Scientist: The target is an anti-sigma factor antagonist from Actinomycetes: MHIRGDHAEVVVGGRLDVHSAADARTVLHAAVDAGVGDLLLDLSELDFWDATGLGVIMGVHRRAGRAGRRLVLRGVPPQLQRLLVATRLHRILAFEGGLAAESLPRV

The starting nanobody, numbered sequentially along its chain, is: QWQLVESGGGLVQAGGSLRLSCTASGFTFSIYSFGWYRQTAGNEREWVAFISSGGYTLYADSVKGRFTISRDNAKNTVYLQMNSLKPEDTAVYYCAARLGDKGKESWGQGTPVTVSS

Predicted complex (target, then binder):
Amino acid sequence: MHIRGDHAEVVVGGRLDVHSAADARTVLHAAVDAGVGDLLLDLSELDFWDATGLGVIMGVHRRAGRAGRRLVLRGVPPQLQRLLVATRLHRILAFEGGLAAESLPRV
Amino acid sequence: QWQLVESGGGLVQAGGSLRLSCTASGFTFSIYSFGWYRQTAGNEREWVAFISSGGYTLYADSVKGRFTISRDNAKNTVYLQMNSLKPEDTAVYYCAARLGDKGKESWGQGTPVTVSS
């Protein structure tokens, strides 16, 4: 995993999984706590993720909400986007420029 | 049981460099995350840099490429290397420690930095 950015915009790349989750959570929660307004999470450099990694994203979403901020996702990998749509989590999460998921058929 | 002491502040000319140190008294330094903040009179503290217990770093846009945060767990010390200093960097610099993703920040007393043109 690699991670960079500031309190307004963070890039997470490489692997977001059970092995990197604790470090990712620590960094992203610090970014939430240090700023105001939207927190942009850029996932365009993400190569791999698992259920624990998804849990980190959802935890950051909840923490941002408690702090009066909104987590906004950029560059979501196609496989992760399909999972978010299938689980209806796309209805909870915000996406930069909107997500094509709004055009998908209901199931 | 935590005590944070900043040092290394002082007066420096614009374009110069300064290295701040933050030394922690404690036997669990390696599990803490650390941040540097700065404050000018009449303003709120501004976040500058962060380092996780795993060594991952974040920087404010205003200092990216000029400042470097690092840690030495053997010395219980966090550093802020400040290069290409500007008069706008003039502030009191504070070190803060944070345990995991839930702990409240503990603060040092601050070290003043003045950058003259």

Colleague: Every structure and binding outcome here comes from computation rather than measurement.

Scientist: Is the nanobody's Ser52Trp variant predicted to bind worse than the starting design?

Colleague: Yes, far worse. Ser52 in CDR2 only grazes target Thr26 and Val27, and with tryptophan there is no reliable binding pose. The large ring probably lacks room against that helix. The starting design remains the incumbent.

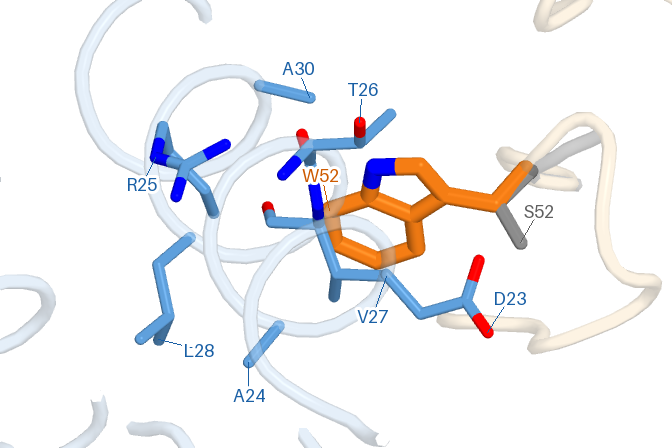
Ser52Trp overlaid on the earlier pose near target Thr26 and Val27, with the old side chain gray, the new one orange and target residues blue. In every panel, a dashed line is a polar contact in that particular model; the discussion ignores those that don't recur across predictions.

Scientist: Up, down or flat: where does Phe50Leu/Arg98Trp send predicted binding?

Colleague: Down, sharply. Phe50 in CDR2 rests against target Thr26, Val27 and Ala30, while Arg98 in CDR3 forms a salt bridge with target Asp33. The variant has no dependable pose, which could reflect the lost ring at 50, the lost charge at 98, or both.

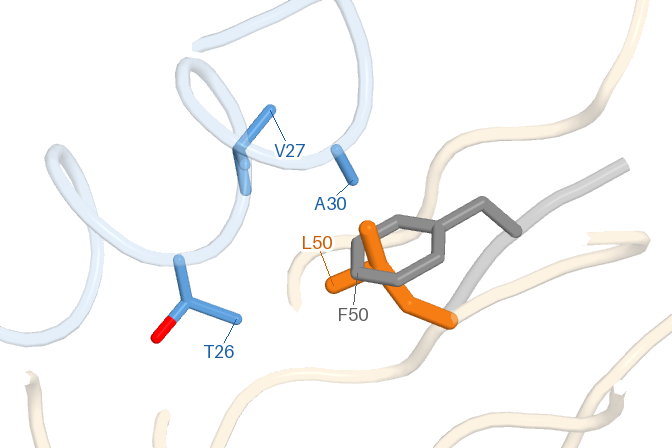
Phe50Leu beside target Thr26, Val27 and Ala30.

Scientist: Is modelled binding better after Ser33Asn, or not?

Colleague: Not better; about unchanged, so it is not kept. Either residue at this CDR1 position just brushes target Thr26. Elsewhere, binder Asp101 gains a hydrogen bond to target His29 but loses its packing against target Arg25.

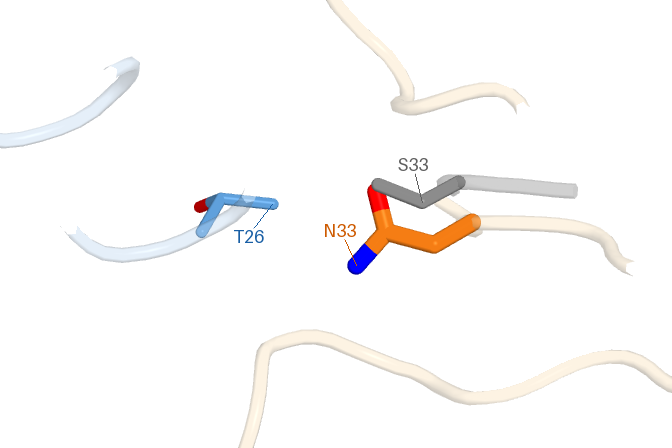
Ser33Asn beside target Thr26.

Scientist: Should Ser33Asn/Arg98Gln/Gly100Ala count as a predicted gain in binding?

Colleague: No, it loses heavily and has no clear placement. Binder Ser33 and CDR3's Gly100 only skim target Thr26. Since Ser33Asn alone is neutral, suspicion falls on removing the charge that pairs with target Asp33, or on restricting the loop by replacing its glycine.

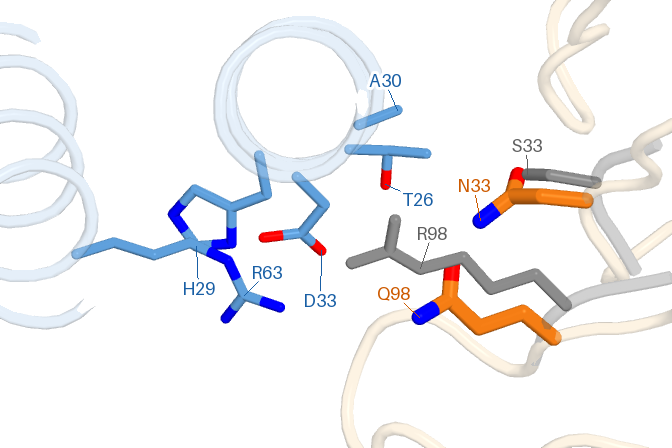
Arg98Gln and Ser33Asn with target Thr26, Asp33 and Arg63.

Scientist: Is Phe50Tyr/Leu58Ile expected to bind worse than the incumbent?

Colleague: Yes, much worse, with no trustworthy pose. Leu58 in CDR2 lies against target Gly5, Val27 and Ala31, sharing Val27 with binder Phe50. This largely nonpolar patch may dislike an added hydroxyl or a shifted branch, though the two effects cannot be separated.

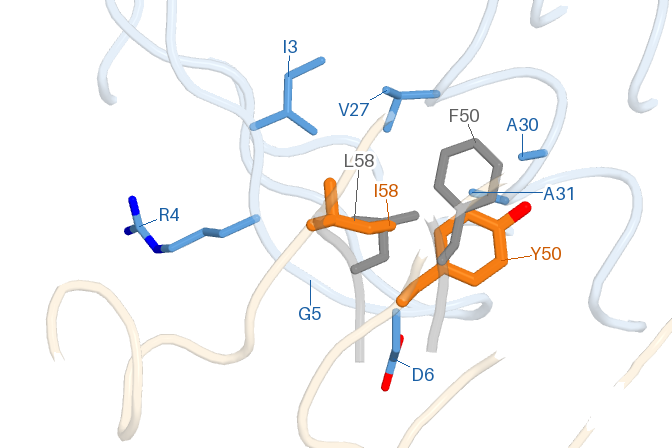
Leu58Ile and Phe50Tyr with target Gly5, Val27, Ala30 and Ala31.

Scientist: Does Arg98Tyr alone move computed binding up, down or not at all?

Colleague: Far down, and the pose becomes uncertain. Tyrosine removes a possible repulsion from target Arg63, but cannot form the salt bridge to target Asp33. The arginine apparently contributes much more than that nearby like charge costs.

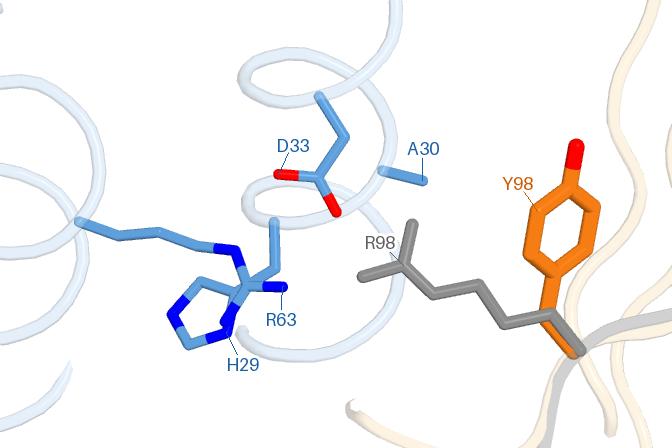
Arg98Tyr overlaid on the earlier pose near target Asp33 and Arg63.

Scientist: Is predicted binding better after Ser53Thr?

Colleague: No, it's worse. Ser53 in CDR2 has no consistent contact with the target, yet the threonine variant cannot be placed reliably. The contacts do not explain this loss.

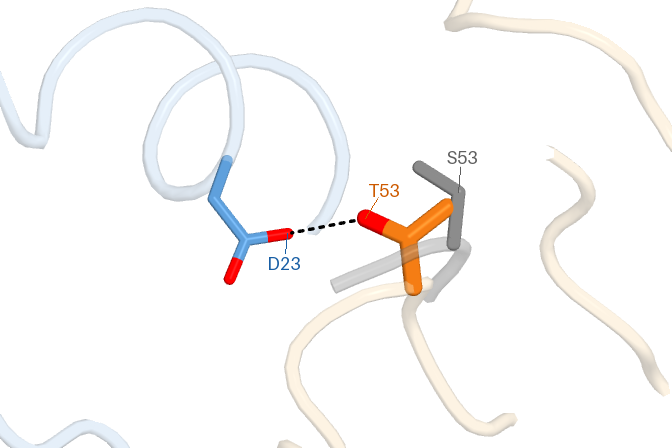
Ser53Thr with target Asp23.

Scientist: Is Phe50Leu/Leu58Trp a gain-of-binding variant in the predictions?

Colleague: No, it is a large loss, without a settled pose. Both binder positions normally meet target Val27. Shrinking one side chain while enlarging the other may leave a gap in one place and crowding in another.

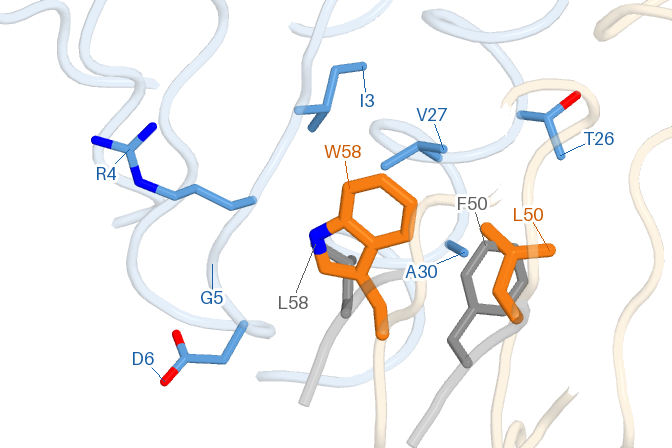
Leu58Trp and Phe50Leu with target Gly5, Val27 and Ala30.

Scientist: Is Tyr59Gln/Lys104Pro predicted to bind worse than the incumbent?

Colleague: No, it is better, and becomes the incumbent. Tyr59 in CDR2 hardly reaches target Gly5 and Asp6, whereas Gln59 makes a backbone-to-backbone hydrogen bond with Gly5 on the target's strand. CDR3 position 104 has no lasting contact either way. Binder Asp101 also gains its hydrogen bond to target His29. Glutamine may let the backbone settle closer, or proline may stiffen CDR3, but neither is tested alone.

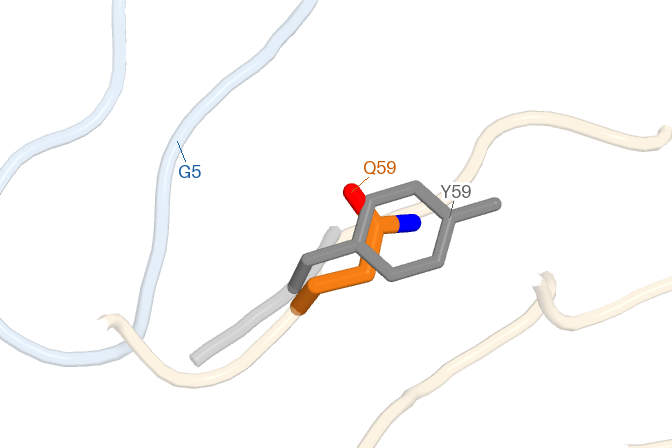
Tyr59Gln beside target Gly5.

Scientist: Up, down or flat for modelled binding with Tyr56Leu/Gln59Asp/Arg98Ser?

Colleague: Steeply down, with no convincing pose. Tyr56 in CDR2 spans target Met1, Ile3, Asp23 and Val27, which leucine may be too small to cover. Binder Asp59 would also put negative charge near target Asp6, and Ser98 gives up the salt bridge. Any of these could contribute.

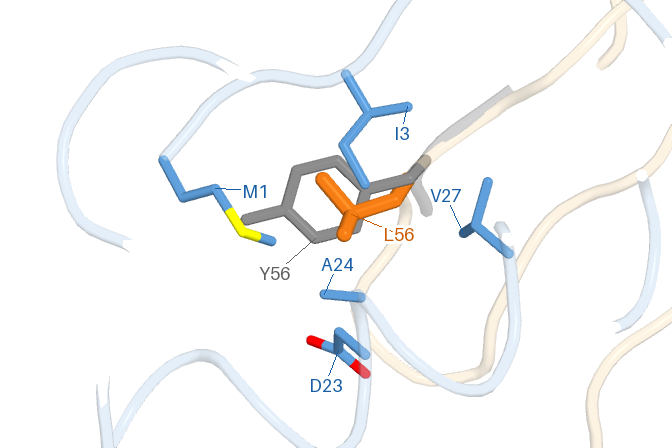
Tyr56Leu with target Met1, Ile3, Asp23 and Val27.

Scientist: Is binding expected to be better after Gly103Asn, or not?

Colleague: Not better; about the same, so glycine stays. Both residues at this CDR3 position make only glancing contact with target Asp33 and Arg63. There seems to be room for a side chain, but asparagine adds nothing evident.

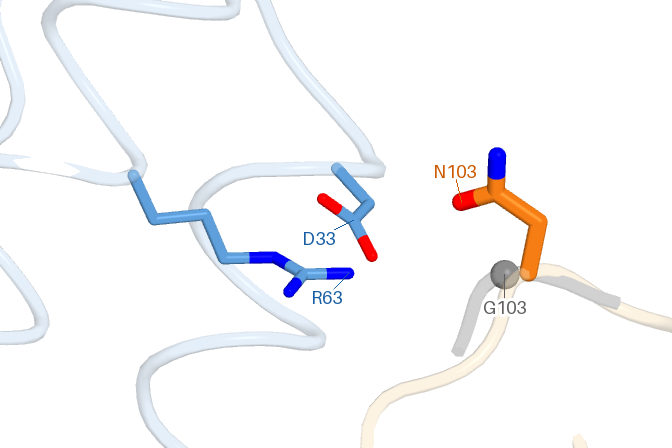
Gly103Asn near target Asp33 and Arg63.

Scientist: Should Gly54Lys be considered a predicted gain?

Colleague: Yes, it gains binding and is carried forward. Gly54 in CDR2 scarcely meets target Asp23, while lysine lies against it and forms a salt bridge. A long, positive side chain plausibly suits this acidic helix residue by supplying both reach and opposite charge.

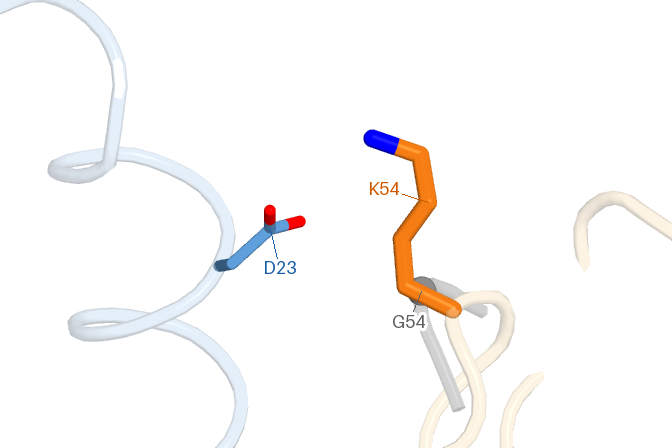
Gly54Lys beside target Asp23.

Scientist: Is computed binding worse for Ser52Tyr/Leu58Phe/Lys102Glu than for the new incumbent?

Colleague: Yes, far worse, and no reliable pose emerges. Binder Leu58 now fits against target Arg4 as well as Gly5, Val27 and Ala31, and rings at 52 and 58 may crowd that surface. Lys102 in CDR3 lightly touches target Asp33 and Arg63, so its charge reversal could matter too.

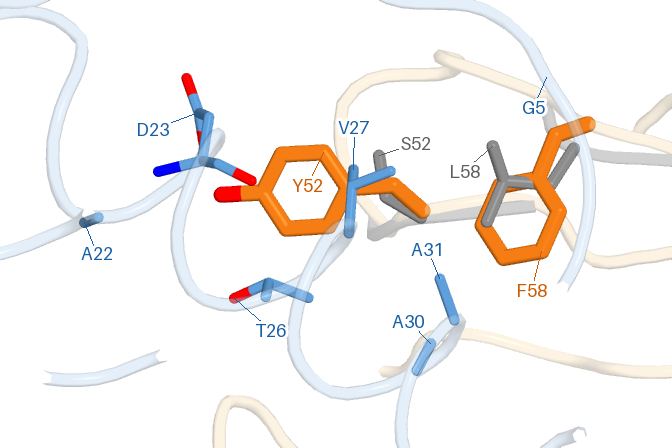
Leu58Phe and Ser52Tyr overlaid on the earlier pose near target Gly5, Thr26 and Val27.

Scientist: Up, down or flat: what is predicted for Arg98His/Asp101Tyr?

Colleague: Down a long way, with the placement unresolved. In the incumbent's CDR3, Arg98 contacts target Ala30 and pairs with Asp33, while Asp101 hydrogen-bonds to target His29 and has a backbone hydrogen bond with Arg63. A mostly neutral histidine and a bulky tyrosine probably cannot preserve this polar network.

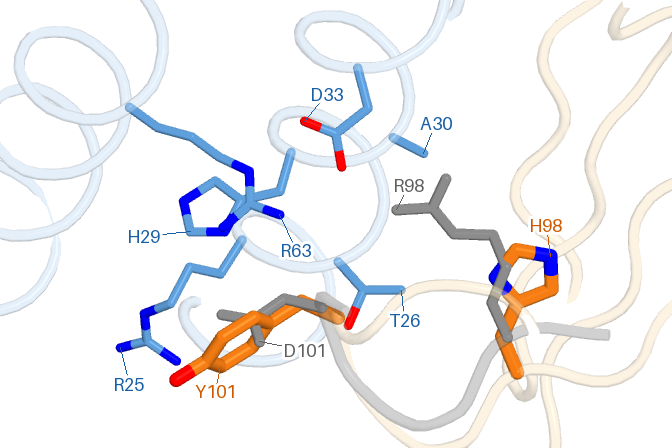
Asp101Tyr and Arg98His with target His29, Ala30, Asp33 and Arg63.

Scientist: Is modelled binding better after Arg98Lys, or not?

Colleague: It's far worse. Lysine keeps the salt bridge to target Asp33 and no longer sits close to target Arg63, but loses the packing against Ala30. Charge alone therefore seems insufficient, and arginine's reach and flat guanidinium group may matter too.

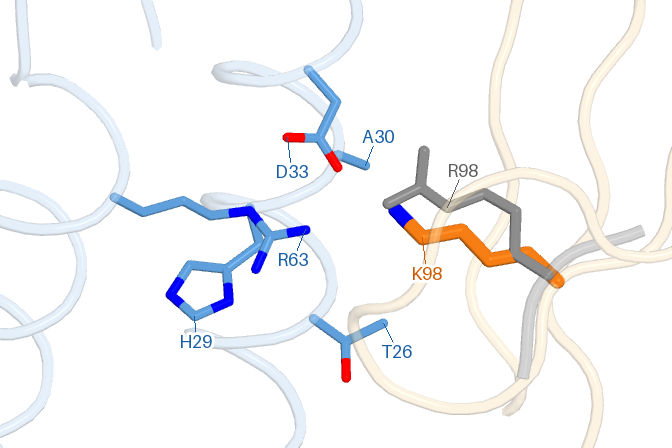
Arg98Lys with target Ala30, Asp33 and Arg63.

Scientist: Does Leu58Asn/Gly103Lys count as a gain in predicted binding?

Colleague: No, it loses badly and lacks a credible pose. Asparagine puts a polar amide where leucine meets target Val27 and Ala31, probably a poor match. Lysine at 103 would sit near both target Asp33 and Arg63, so its share is unclear.

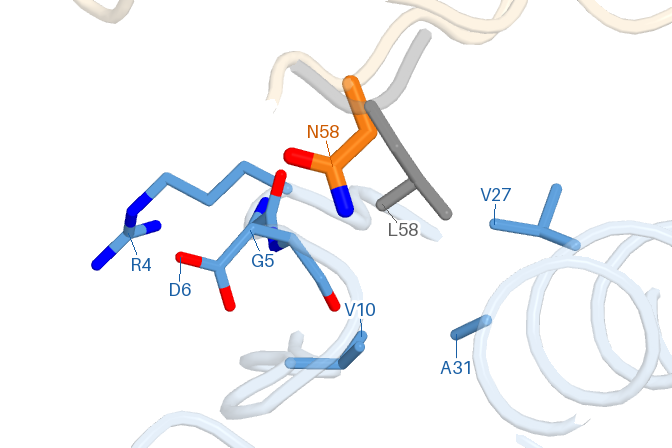
Leu58Asn overlaid on the earlier pose near target Gly5, Val27 and Ala31.

Scientist: Is Ser33Asn/Gly103Tyr/Glu105Asp expected to bind worse than the incumbent?

Colleague: No, it is better, and all three changes are kept. Tyr103 rests against target Asp33, which glycine only brushed. Binder Asn33 still just grazes target Thr26, and CDR3 position 105 has no steady contact before or after. The ring's added surface is a plausible explanation, but no variant isolates it.

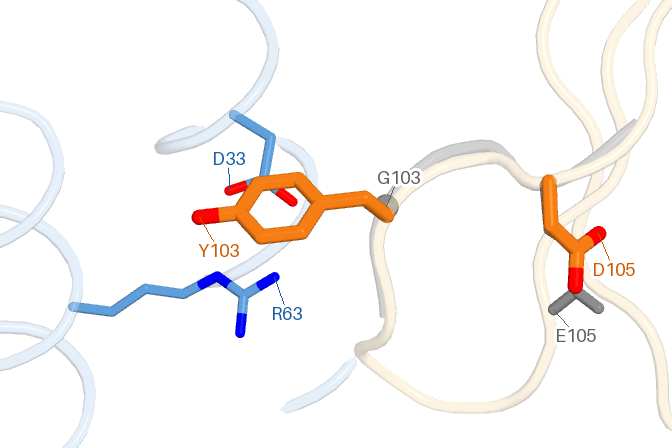
Gly103Tyr and Glu105Asp with target Asp33 and Arg63.

Scientist: Does Asn33Tyr/Phe50Ile take computed binding up or down, or leave it flat?

Colleague: Down, severely, with no dependable pose. Branched isoleucine may fail to reproduce Phe50's broad contact with target Val27 and Ala30. Tyrosine could also be too large beside target Thr26.

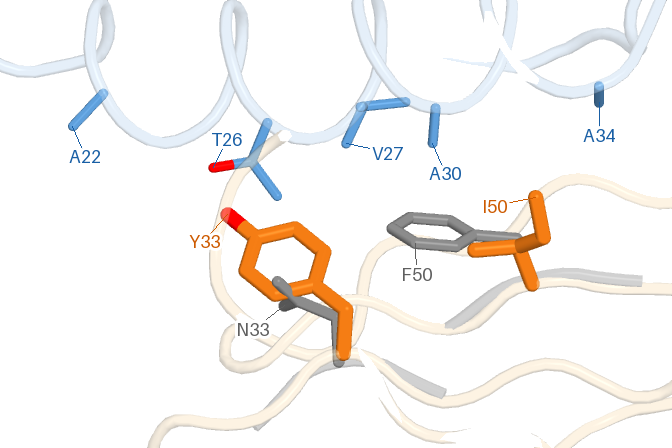
Phe50Ile and Asn33Tyr overlaid on the earlier pose near target Thr26, Val27 and Ala30.

Scientist: Is predicted binding better after Phe50His?

Colleague: No, it's much worse, and the binder's placement is uncertain. Histidine keeps a ring, but a smaller, polar one, which probably suits target Val27 and Ala30 less well than phenylalanine's nonpolar face.

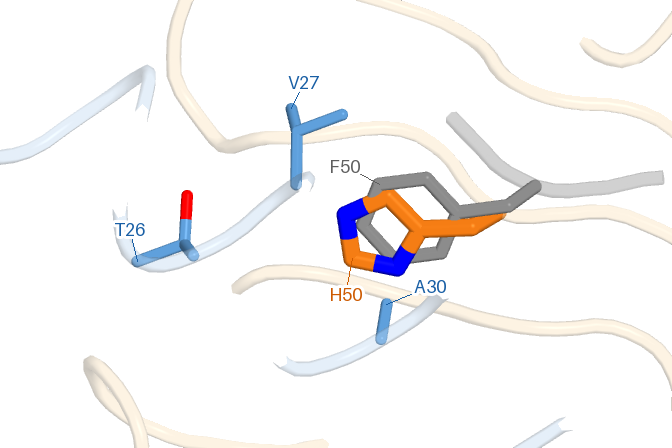
Phe50His beside target Thr26, Val27 and Ala30.

Scientist: Which design is best overall?

Colleague: The one carrying Ser33Asn/Gly54Lys/Tyr59Gln/Gly103Tyr/Lys104Pro/Glu105Asp. It is predicted to bind far better than the start, with moderate confidence in its interface: QWQLVESGGGLVQAGGSLRLSCTASGFTFSIYNFGWYRQTAGNEREWVAFISSKGYTLQADSVKGRFTISRDNAKNTVYLQMNSLKPEDTAVYYCAARLGDKYPDSWGQGTPVTVSS

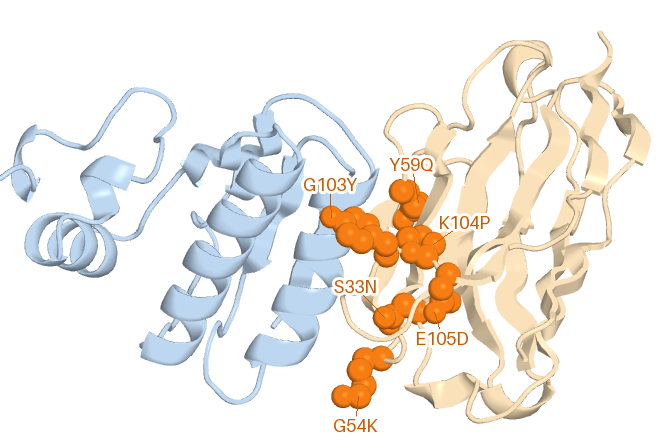
The final complex, with the target pale blue, the binder pale orange and side chains that differ from the start as orange spheres.

Scientist: What does this target want from a binder?

Colleague: The predictions favor a hydrophobic center around target Val27, supplied by binder Phe50, Tyr56 and Leu58, though the last two are only changed alongside other positions. Framework Trp47, never varied, lies against target Asp6, His7 and Ala34. In CDR3, they favor arginine specifically at 98, facing target Asp33 and Ala30, with Asp101 hydrogen-bonding to target His29.

Predicted gains come around that center, most clearly from lysine at 54 pairing with target Asp23. Gln59's backbone bond to target Gly5 and Tyr103's ring against target Asp33 accompany gains shared with other changes. The predictions argue against bulky rings at 52, threonine at 53, polar or reshaped side chains at 50 and 58, and replacing Arg98, even with lysine.